The target is a lipocalin-like domain-containing protein from Puia, possibly a single domain of it: MLVICIAISCSKNNGNGNNNNNADSALIKTNLIVLSAWKYDTSGLDTNNSFTITQGGDTTVVPPCERDDSWTFASNNTGTVNTGTKHCTVGEAQTSSFTWSLSTDTKTLKASFNPVLQSGVTILKLDSTHFWVYRDSTYLGVNYRYIVELKH

The starting design is a 93-residue minibinder: SERRYSSEHLMVRLSDGALLFIYLFYDRSRNTLNVFYGDQQVTVTPTETRGDTSSFRFTIEYRGHRLLIRARVTRDGDRATIDSTVRELSDDD

A model of the two together, with the target as the first chain:
Amino acid sequence: MLVICIAISCSKNNGNGNNNNNADSALIKTNLIVLSAWKYDTSGLDTNNSFTITQGGDTTVVPPCERDDSWTFASNNTGTVNTGTKHCTVGEAQTSSFTWSLSTDTKTLKASFNPVLQSGVTILKLDSTHFWVYRDSTYLGVNYRYIVELKH
Amino acid sequence: SERRYSSEHLMVRLSDGALLFIYLFYDRSRNTLNVFYGDQQVTVTPTETRGDTSSFRFTIEYRGHRLLIRARVTRDGDRATIDSTVRELSDDD
């Protein structure tokens, strides 16, 4: 007899809890994230809710001094940023450490190396060569979606 | 640990309708702001420093648009907080 639980707490009826599915997804996504260092590919705004960059170039959300950075994630939820050859300040360290986490449903990434990432971004695409994230924000009553696309 | 610099970004809708991001990075060793916009960079010194607070008031030009930026940097240990605003200037400003 199939027991259909539409209520928030009914995901356990088949002996497979939501936590087991999230743990498998978290392992898969973690393995993809830590596979190798990530580098900036492109960034910009989605101004029409298409989940694609519709305005790039001078409206990019990653400043030029961060576009040669390299992000290495580790499975123990730590990581390292290497700033490459361009620096945002003279006193900027060549490397720095950060922490990161996936949300329980594995859709949100937090990372401590950037204030936007500390509050969380949504994973738009993650596979062996793509690491795309976005965040919605509001400016003067207008909603903007910031998209960042990393590669390796 | 974390990145050692403090930063802020501003978004401004220009009079021609385009959106521009302006990035402010505070350089504690020099007490300056490194300002990035489009493919350009400028370094700005404070107009006033009182204790742990430095004030900045400057203009930048981007593709014919003149922008007035005000920023206040408050230092706390090895971190800094940047509060900033931007306004596009007209020919009558």

The site centres on a target loop carrying the acidic Asp58, then Thr59, Thr60, Val61, Val62 and Pro63. Target strands contribute a hydrophobic patch of Leu45, Tyr139, Tyr144 and Tyr146. The site also takes in a helix bearing Cys65, Glu66 and Arg67, and a loop from Cys88 to Glu92.

All structures and binding outcomes here are computed rather than measured.

## Mutant 1: Y23R

The binder's Tyr23, on strand 2, hydrogen-bonds to the target backbone from Thr60 to Val62 and rests against Val61 and Pro63. Predicted binding by Y23R surpasses that of the starting design, making it the running best.

Arg23 keeps the Val61 hydrogen bond and the Pro63 contact, and adds a salt bridge to target Glu66. That charge pairing probably helps, though contacts elsewhere also rearrange.

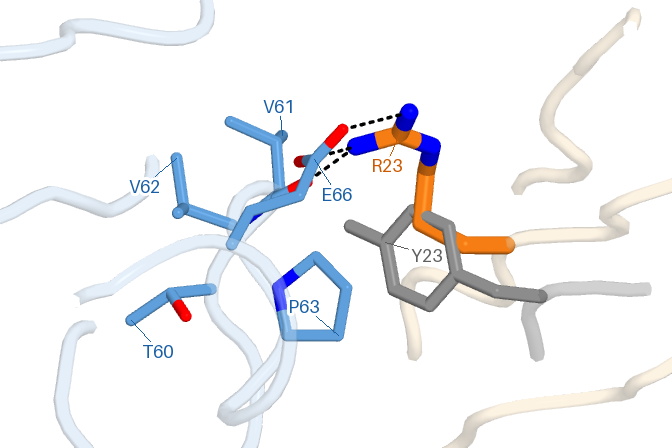
Y23R beside target Thr60 to Pro63 and Glu66, with the old side chain gray, the new one orange and target residues blue. In every panel, a dashed line is a polar contact in that particular model; the text counts only contacts that most of the models share.

## Mutant 2: M11I

On binder strand 1, Met11 lies against target Leu45, Tyr139 and Tyr144. The modelled affinity of M11I shows little departure from the running best, so the change is not kept.

Ile11 loses Leu45 but holds both tyrosines. Either medium-sized hydrophobic side chain seems adequate here.

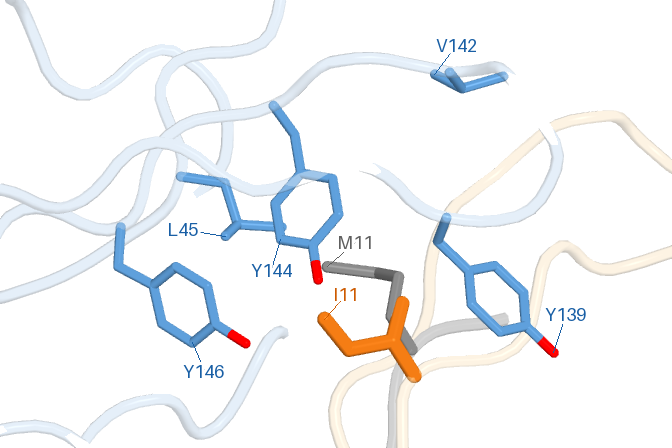
M11I among target Leu45, Tyr139, Tyr144 and Tyr146.

## Mutant 3: H9L + G38D + S84R

The binder's His9, on strand 1, hydrogen-bonds to target Tyr144. Its loop residue Gly38 pairs backbone to backbone with target Asp58, and its Ser84, on strand 8, grazes target Tyr139. With these changes, the binder is predicted to bind far more loosely, and the running best stands.

The mutant cannot be placed reliably on the target, so its contacts are unknown. An aspartate near Asp58 could be repelled, and leucine cannot replace histidine's hydrogen bond, but neither effect is isolated.

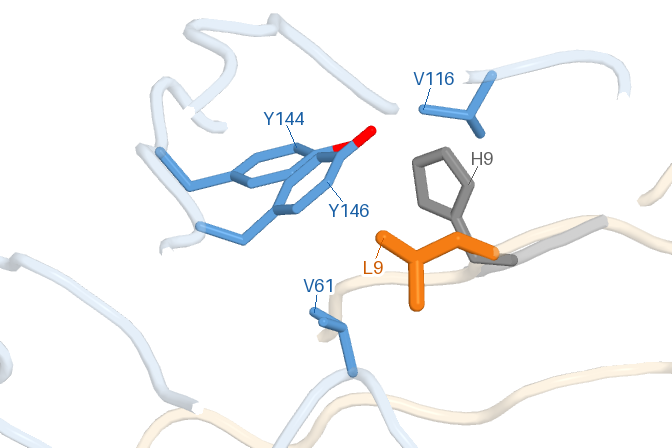
H9L laid onto the earlier design's pose, near target Val61, Val116, Tyr144 and Tyr146.

## Mutant 4: Y5R

Tyr5, in the binder's opening loop, leans on target Cys88 and Glu92. Y5R is expected to leave binding about as it is, and is set aside.

Arg5 forms salt bridges with target Asp69 and Glu92, while the binder's Arg4 loses those same partners. The arginines appear simply to trade places.

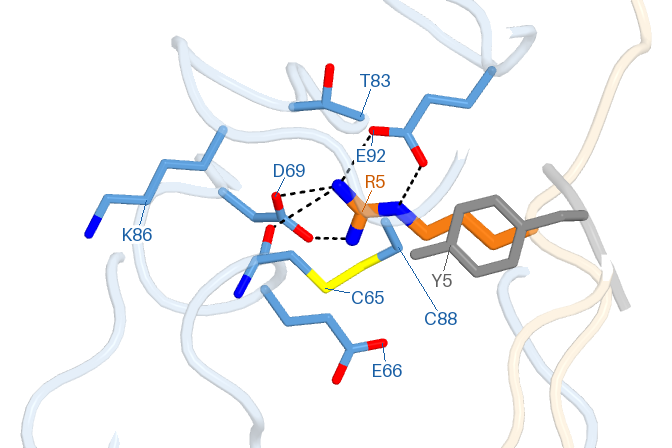
Y5R with target Glu66, Asp69, Cys88 and Glu92.

## Mutant 5: R23Y + Y62E + T85P

The binder's Arg23 engages target Val61, Pro63 and Glu66. Its Tyr62, on strand 6, and Thr85, on strand 8, only brush target Asp58 and Tyr139, respectively. The takeaway for this trio is that predicted binding deteriorates sharply, so it is dropped.

Tyr23 gives up the Glu66 salt bridge, Glu62 brings a negative charge close to Asp58, and Pro85 has no lasting contact. Both charge changes plausibly hurt, and proline may also disturb its strand.

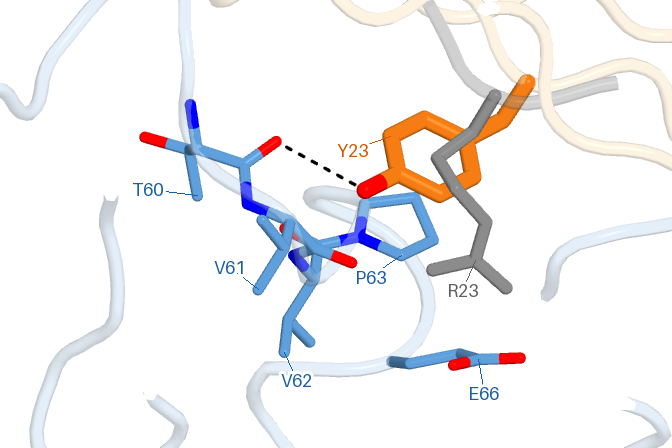
R23Y beside target Thr60 to Pro63 and Glu66.

## Mutant 6: M11I + A18R + F21L

The binder's Met11 touches target Leu45, Tyr139 and Tyr144. On its strand 2, Ala18 has no regular partner, while Phe21 sits against target Thr60, Val61 and Tyr146. When these changes enter the running best, computed binding improves, and all three are carried forward.

Arg18 forms a salt bridge with target Asp58. Leu21 keeps the phenylalanine's partners and adds a backbone hydrogen bond to Thr60, while Ile11 again holds Tyr139 and Tyr144. Since M11I alone is about neutral, the gain likely comes from the other changes or from the combination.

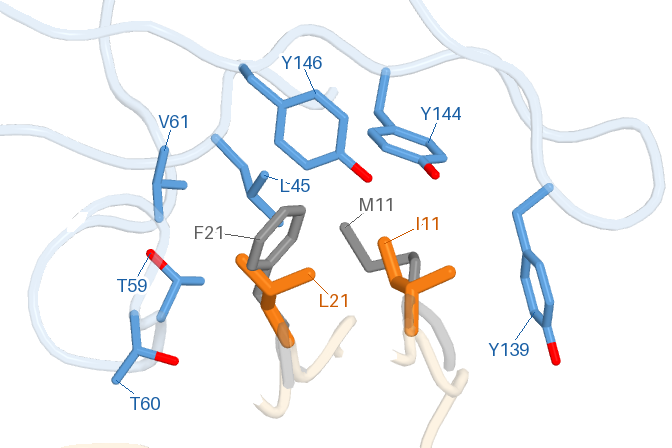
F21L and M11I against target Leu45, Thr60, Val61, Tyr139, Tyr144 and Tyr146.

## Mutant 7: E2P + V12F + L21F

The binder's loop residue Glu2 has no stable contact, its Val12 on strand 1 skims target Tyr139, and its Leu21 meets target Thr60, Val61 and Tyr146. Predicted binding by this mutant trails that of the running best, which stays.

Neither Pro2 nor Phe12 settles on the target. Phe21 reaches target Leu45 and Tyr144 but loses the Thr60 hydrogen bond. Leucine may fit better, though this swap is never made alone.

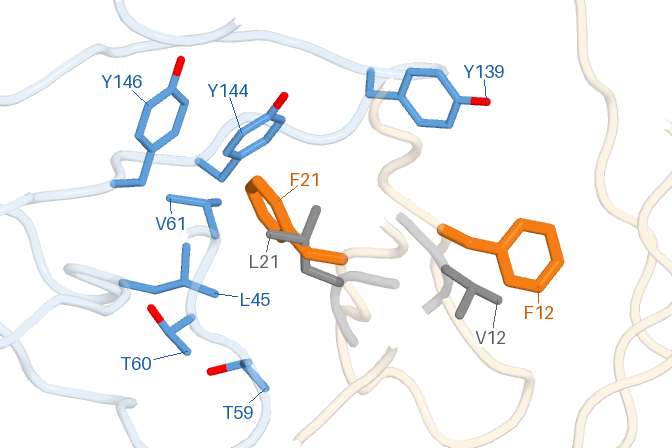
L21F and V12F with target Leu45, Thr60, Val61, Tyr139, Tyr144 and Tyr146.

## Mutant 8: L20I

Leu20, on binder strand 2, makes only glancing contact with target Asp58. The modelled affinity of L20I marks a decline from the running best, so leucine remains.

Ile20 is just as marginal, but the binder shifts, and its Arg3 takes over target Asp69 and Glu92 from Arg4. The local contacts do not explain the loss.

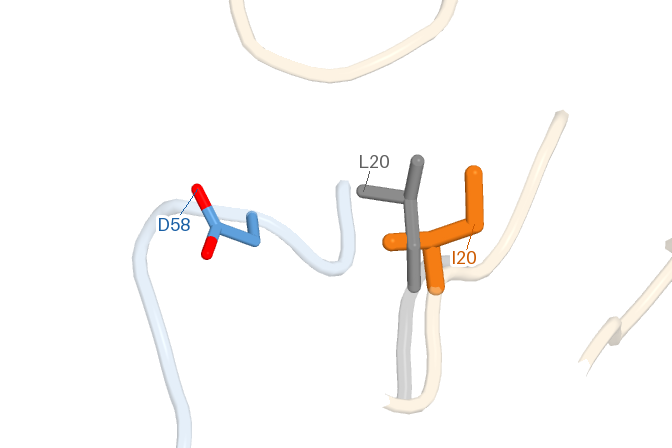
L20I next to target Asp58.

## Mutant 9: R4L + R18W + F36S

The binder's loop residue Arg4 pairs with target Asp69 and Glu92 and touches Thr83. Its Arg18 pairs with target Asp58, and its Phe36, on strand 3, covers target Pro63 and Cys65. Once all three are replaced, the binder is expected to bind much more loosely, and the mutant is discarded.

Leu4 loses its hold, Trp18 lies on target Gln55 and Thr59, and Ser36 retains only Pro63. The binder's Tyr5 also loses contacts. Missing salt bridges and thinner packing may both contribute.

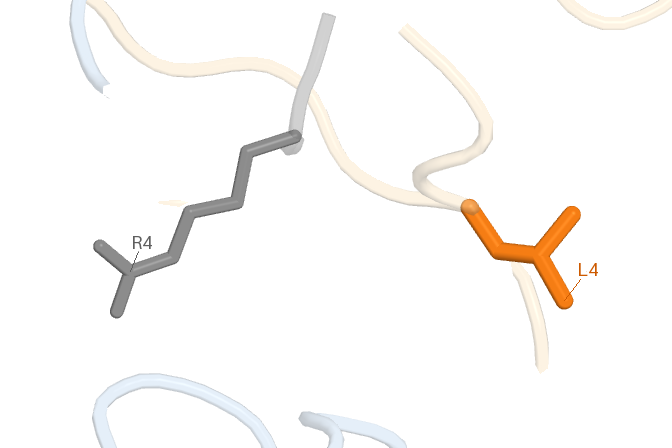
R4L with the old binder laid onto the new pose, and no target residue near enough to draw.

## Mutant 10: I11W

The binder's Ile11 nestles against target Tyr139 and Tyr144. I11W is expected to weaken binding greatly, and isoleucine is retained.

Trp11 adds contacts with target Leu45, Thr59 and Tyr146, plus a backbone hydrogen bond to Tyr139, so the contacts alone do not explain the drop. Perhaps its large, rigid ring crowds a space that suits methionine and isoleucine.

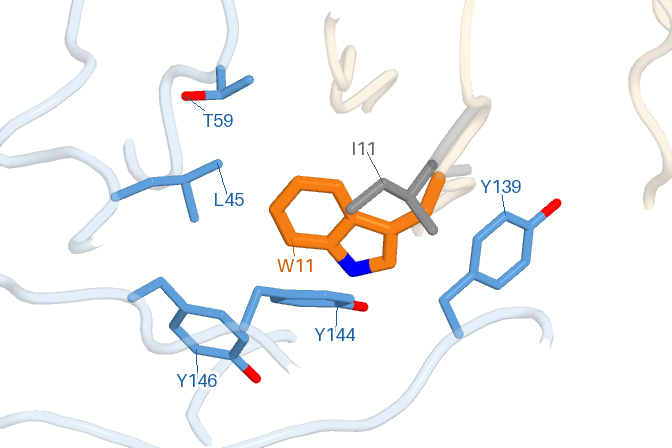
I11W among target Leu45, Thr59, Tyr139, Tyr144 and Tyr146.

## Mutant 11: L21R

The binder's Leu21 fits against target Thr60, Val61 and Tyr146, with a backbone hydrogen bond to Thr60. The upshot for L21R is that computed binding deteriorates steeply, so Leu21 stays.

Arg21 touches Val61 and bonds to its backbone but abandons Thr60 and Tyr146, and the binder's Arg4 loses its salt bridges. A charge is probably costly in this largely nonpolar spot.

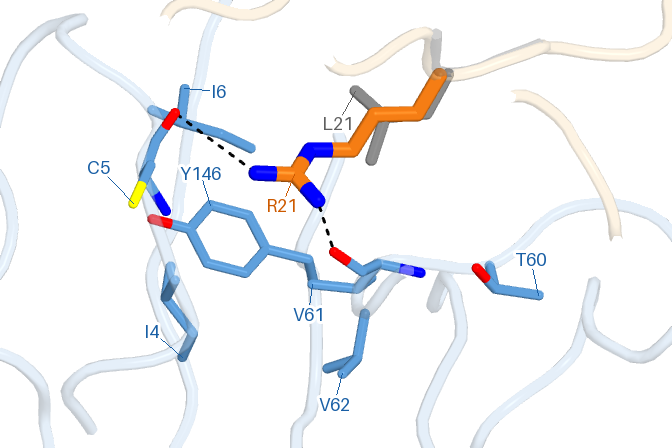
L21R near target Thr60, Val61, Val62 and Tyr146.

## Mutant 12: F36L

The ring of the binder's Phe36 spans target Pro63 and Cys65. When F36L is introduced into the running best, predicted binding declines sharply, and the change is rejected.

Like serine before it, Leu36 reaches only Pro63. The binder's Phe25 also loses Cys65, and its Tyr5 loses a hydrogen bond to target Glu66. The broad ring seems to support neighbouring contacts in a way leucine cannot.

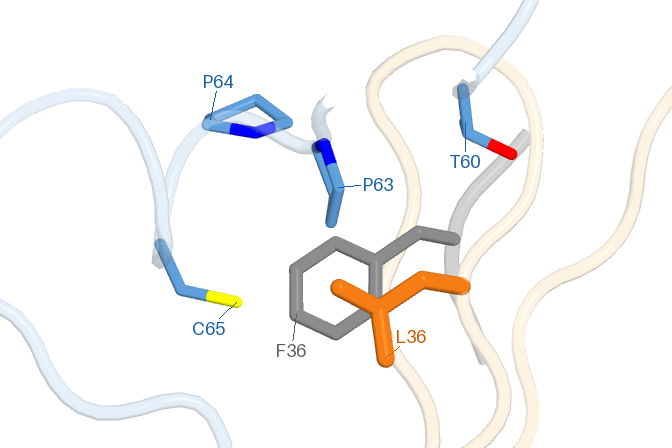
F36L beside target Thr60, Pro63, Pro64 and Cys65.

## Mutant 13: Y62R

In the running best, the binder's Tyr62 touches target Asp58 and hydrogen-bonds to it. The modelled affinity of Y62R is an improvement, and this mutant becomes the running best.

Arg62 forms a salt bridge with Asp58, which also gains a backbone hydrogen bond with the binder's Leu21 and packing from its Arg63. Complementary charge is the likely reason, consistent with the poor showing of the mutant carrying glutamate here.

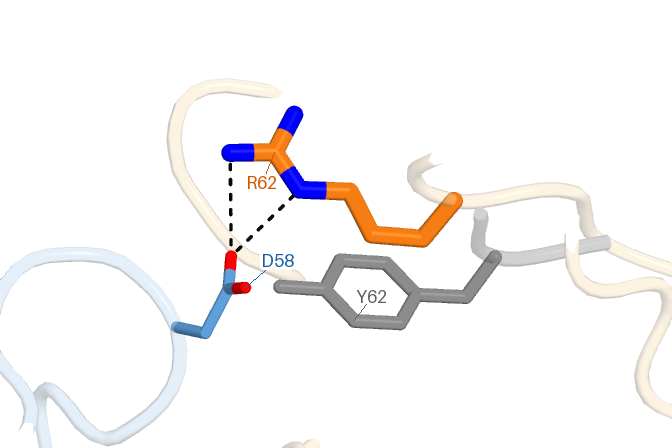
Y62R next to target Asp58.

## Mutant 14: S7N + R18G + R63Y

The binder's Ser7, on strand 1, grazes target Pro115, and its Arg18 now only brushes target Gln55. Its loop residue Arg63 forms a salt bridge with target Asp58. Predicted binding by this mutant falls far behind that of the running best, which stands.

Asn7 and Gly18 make no lasting contact, and Tyr63 swaps the salt bridge for a hydrogen bond. The binder shifts, and its Leu19 loses a backbone hydrogen bond to Gln55. Lost positive charge and a flexible glycine within a strand could both matter.

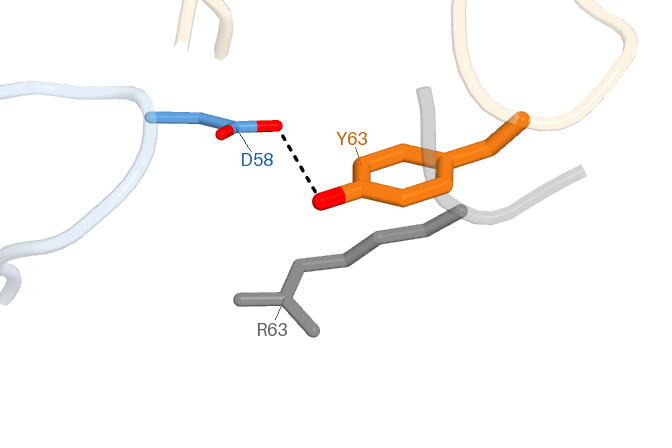
R63Y next to target Asp58.

## Mutant 15: S1T + R4F + L19V

In the binder's opening loop, Ser1 skims target Ser97 and Arg4 rests on target Glu92. Its Leu19, on strand 2, touches target Tyr144 and makes a backbone hydrogen bond to Gln55. With these changes in place, the binder is predicted to bind more loosely, so none is kept.

Thr1 and Phe4 find no steady partner, and Val19 sits against target Gln55 and Thr59. The binder repositions, and its Arg23 loses target Pro63 and Glu66, which may account for some of the decline.

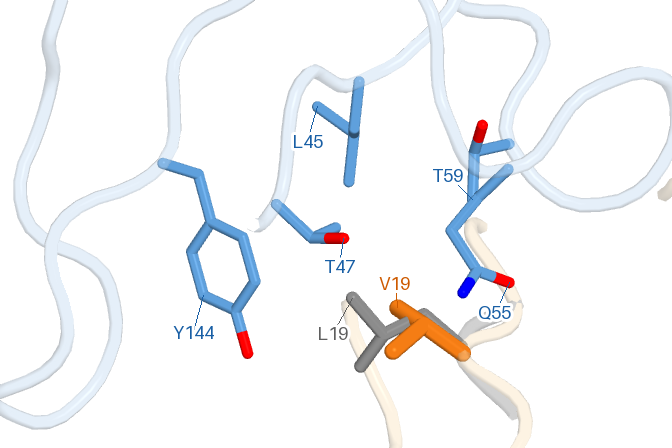
L19V among target Leu45, Thr47, Gln55, Thr59 and Tyr144.

## What this target wants

The overall best is mutant 13, carrying M11I + A18R + F21L + Y23R + Y62R: SERRYSSEHLIVRLSDGRLLLIRLFYDRSRNTLNVFYGDQQVTVTPTETRGDTSSFRFTIERRGHRLLIRARVTRDGDRATIDSTVRELSDDD

It is predicted to bind far better than the starting design, with a confidently modelled interface.

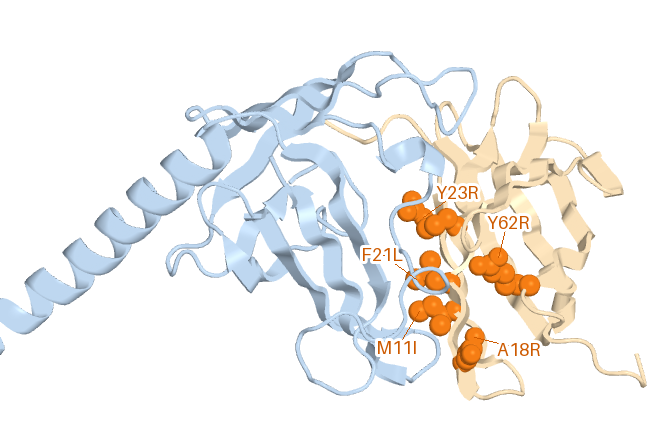
The whole final complex, with the target pale blue, the binder pale orange and the side chains that differ from the start as orange spheres.

The predictions favor positive charge facing the target's acids. Arginine at binder position 23 pairs with target Glu66, arginine at 62 pairs with target Asp58, and each helps as a single change. The binder's Arg63 also engages Asp58, though the case for it, as for its Arg4 and Arg18, rests on combined changes.

They also favor hydrophobic side chains of the proper size: isoleucine or methionine at binder position 11 against the target's tyrosines, probably leucine at 21 against target Val61 and Tyr146, and phenylalanine at 36 over target Pro63 and Cys65. The binder's Leu20 is best left alone. The changes to avoid, by these predictions, are tryptophan at 11, arginine at 21, a smaller side chain at 36 and, more tentatively, acidic residues near target Asp58.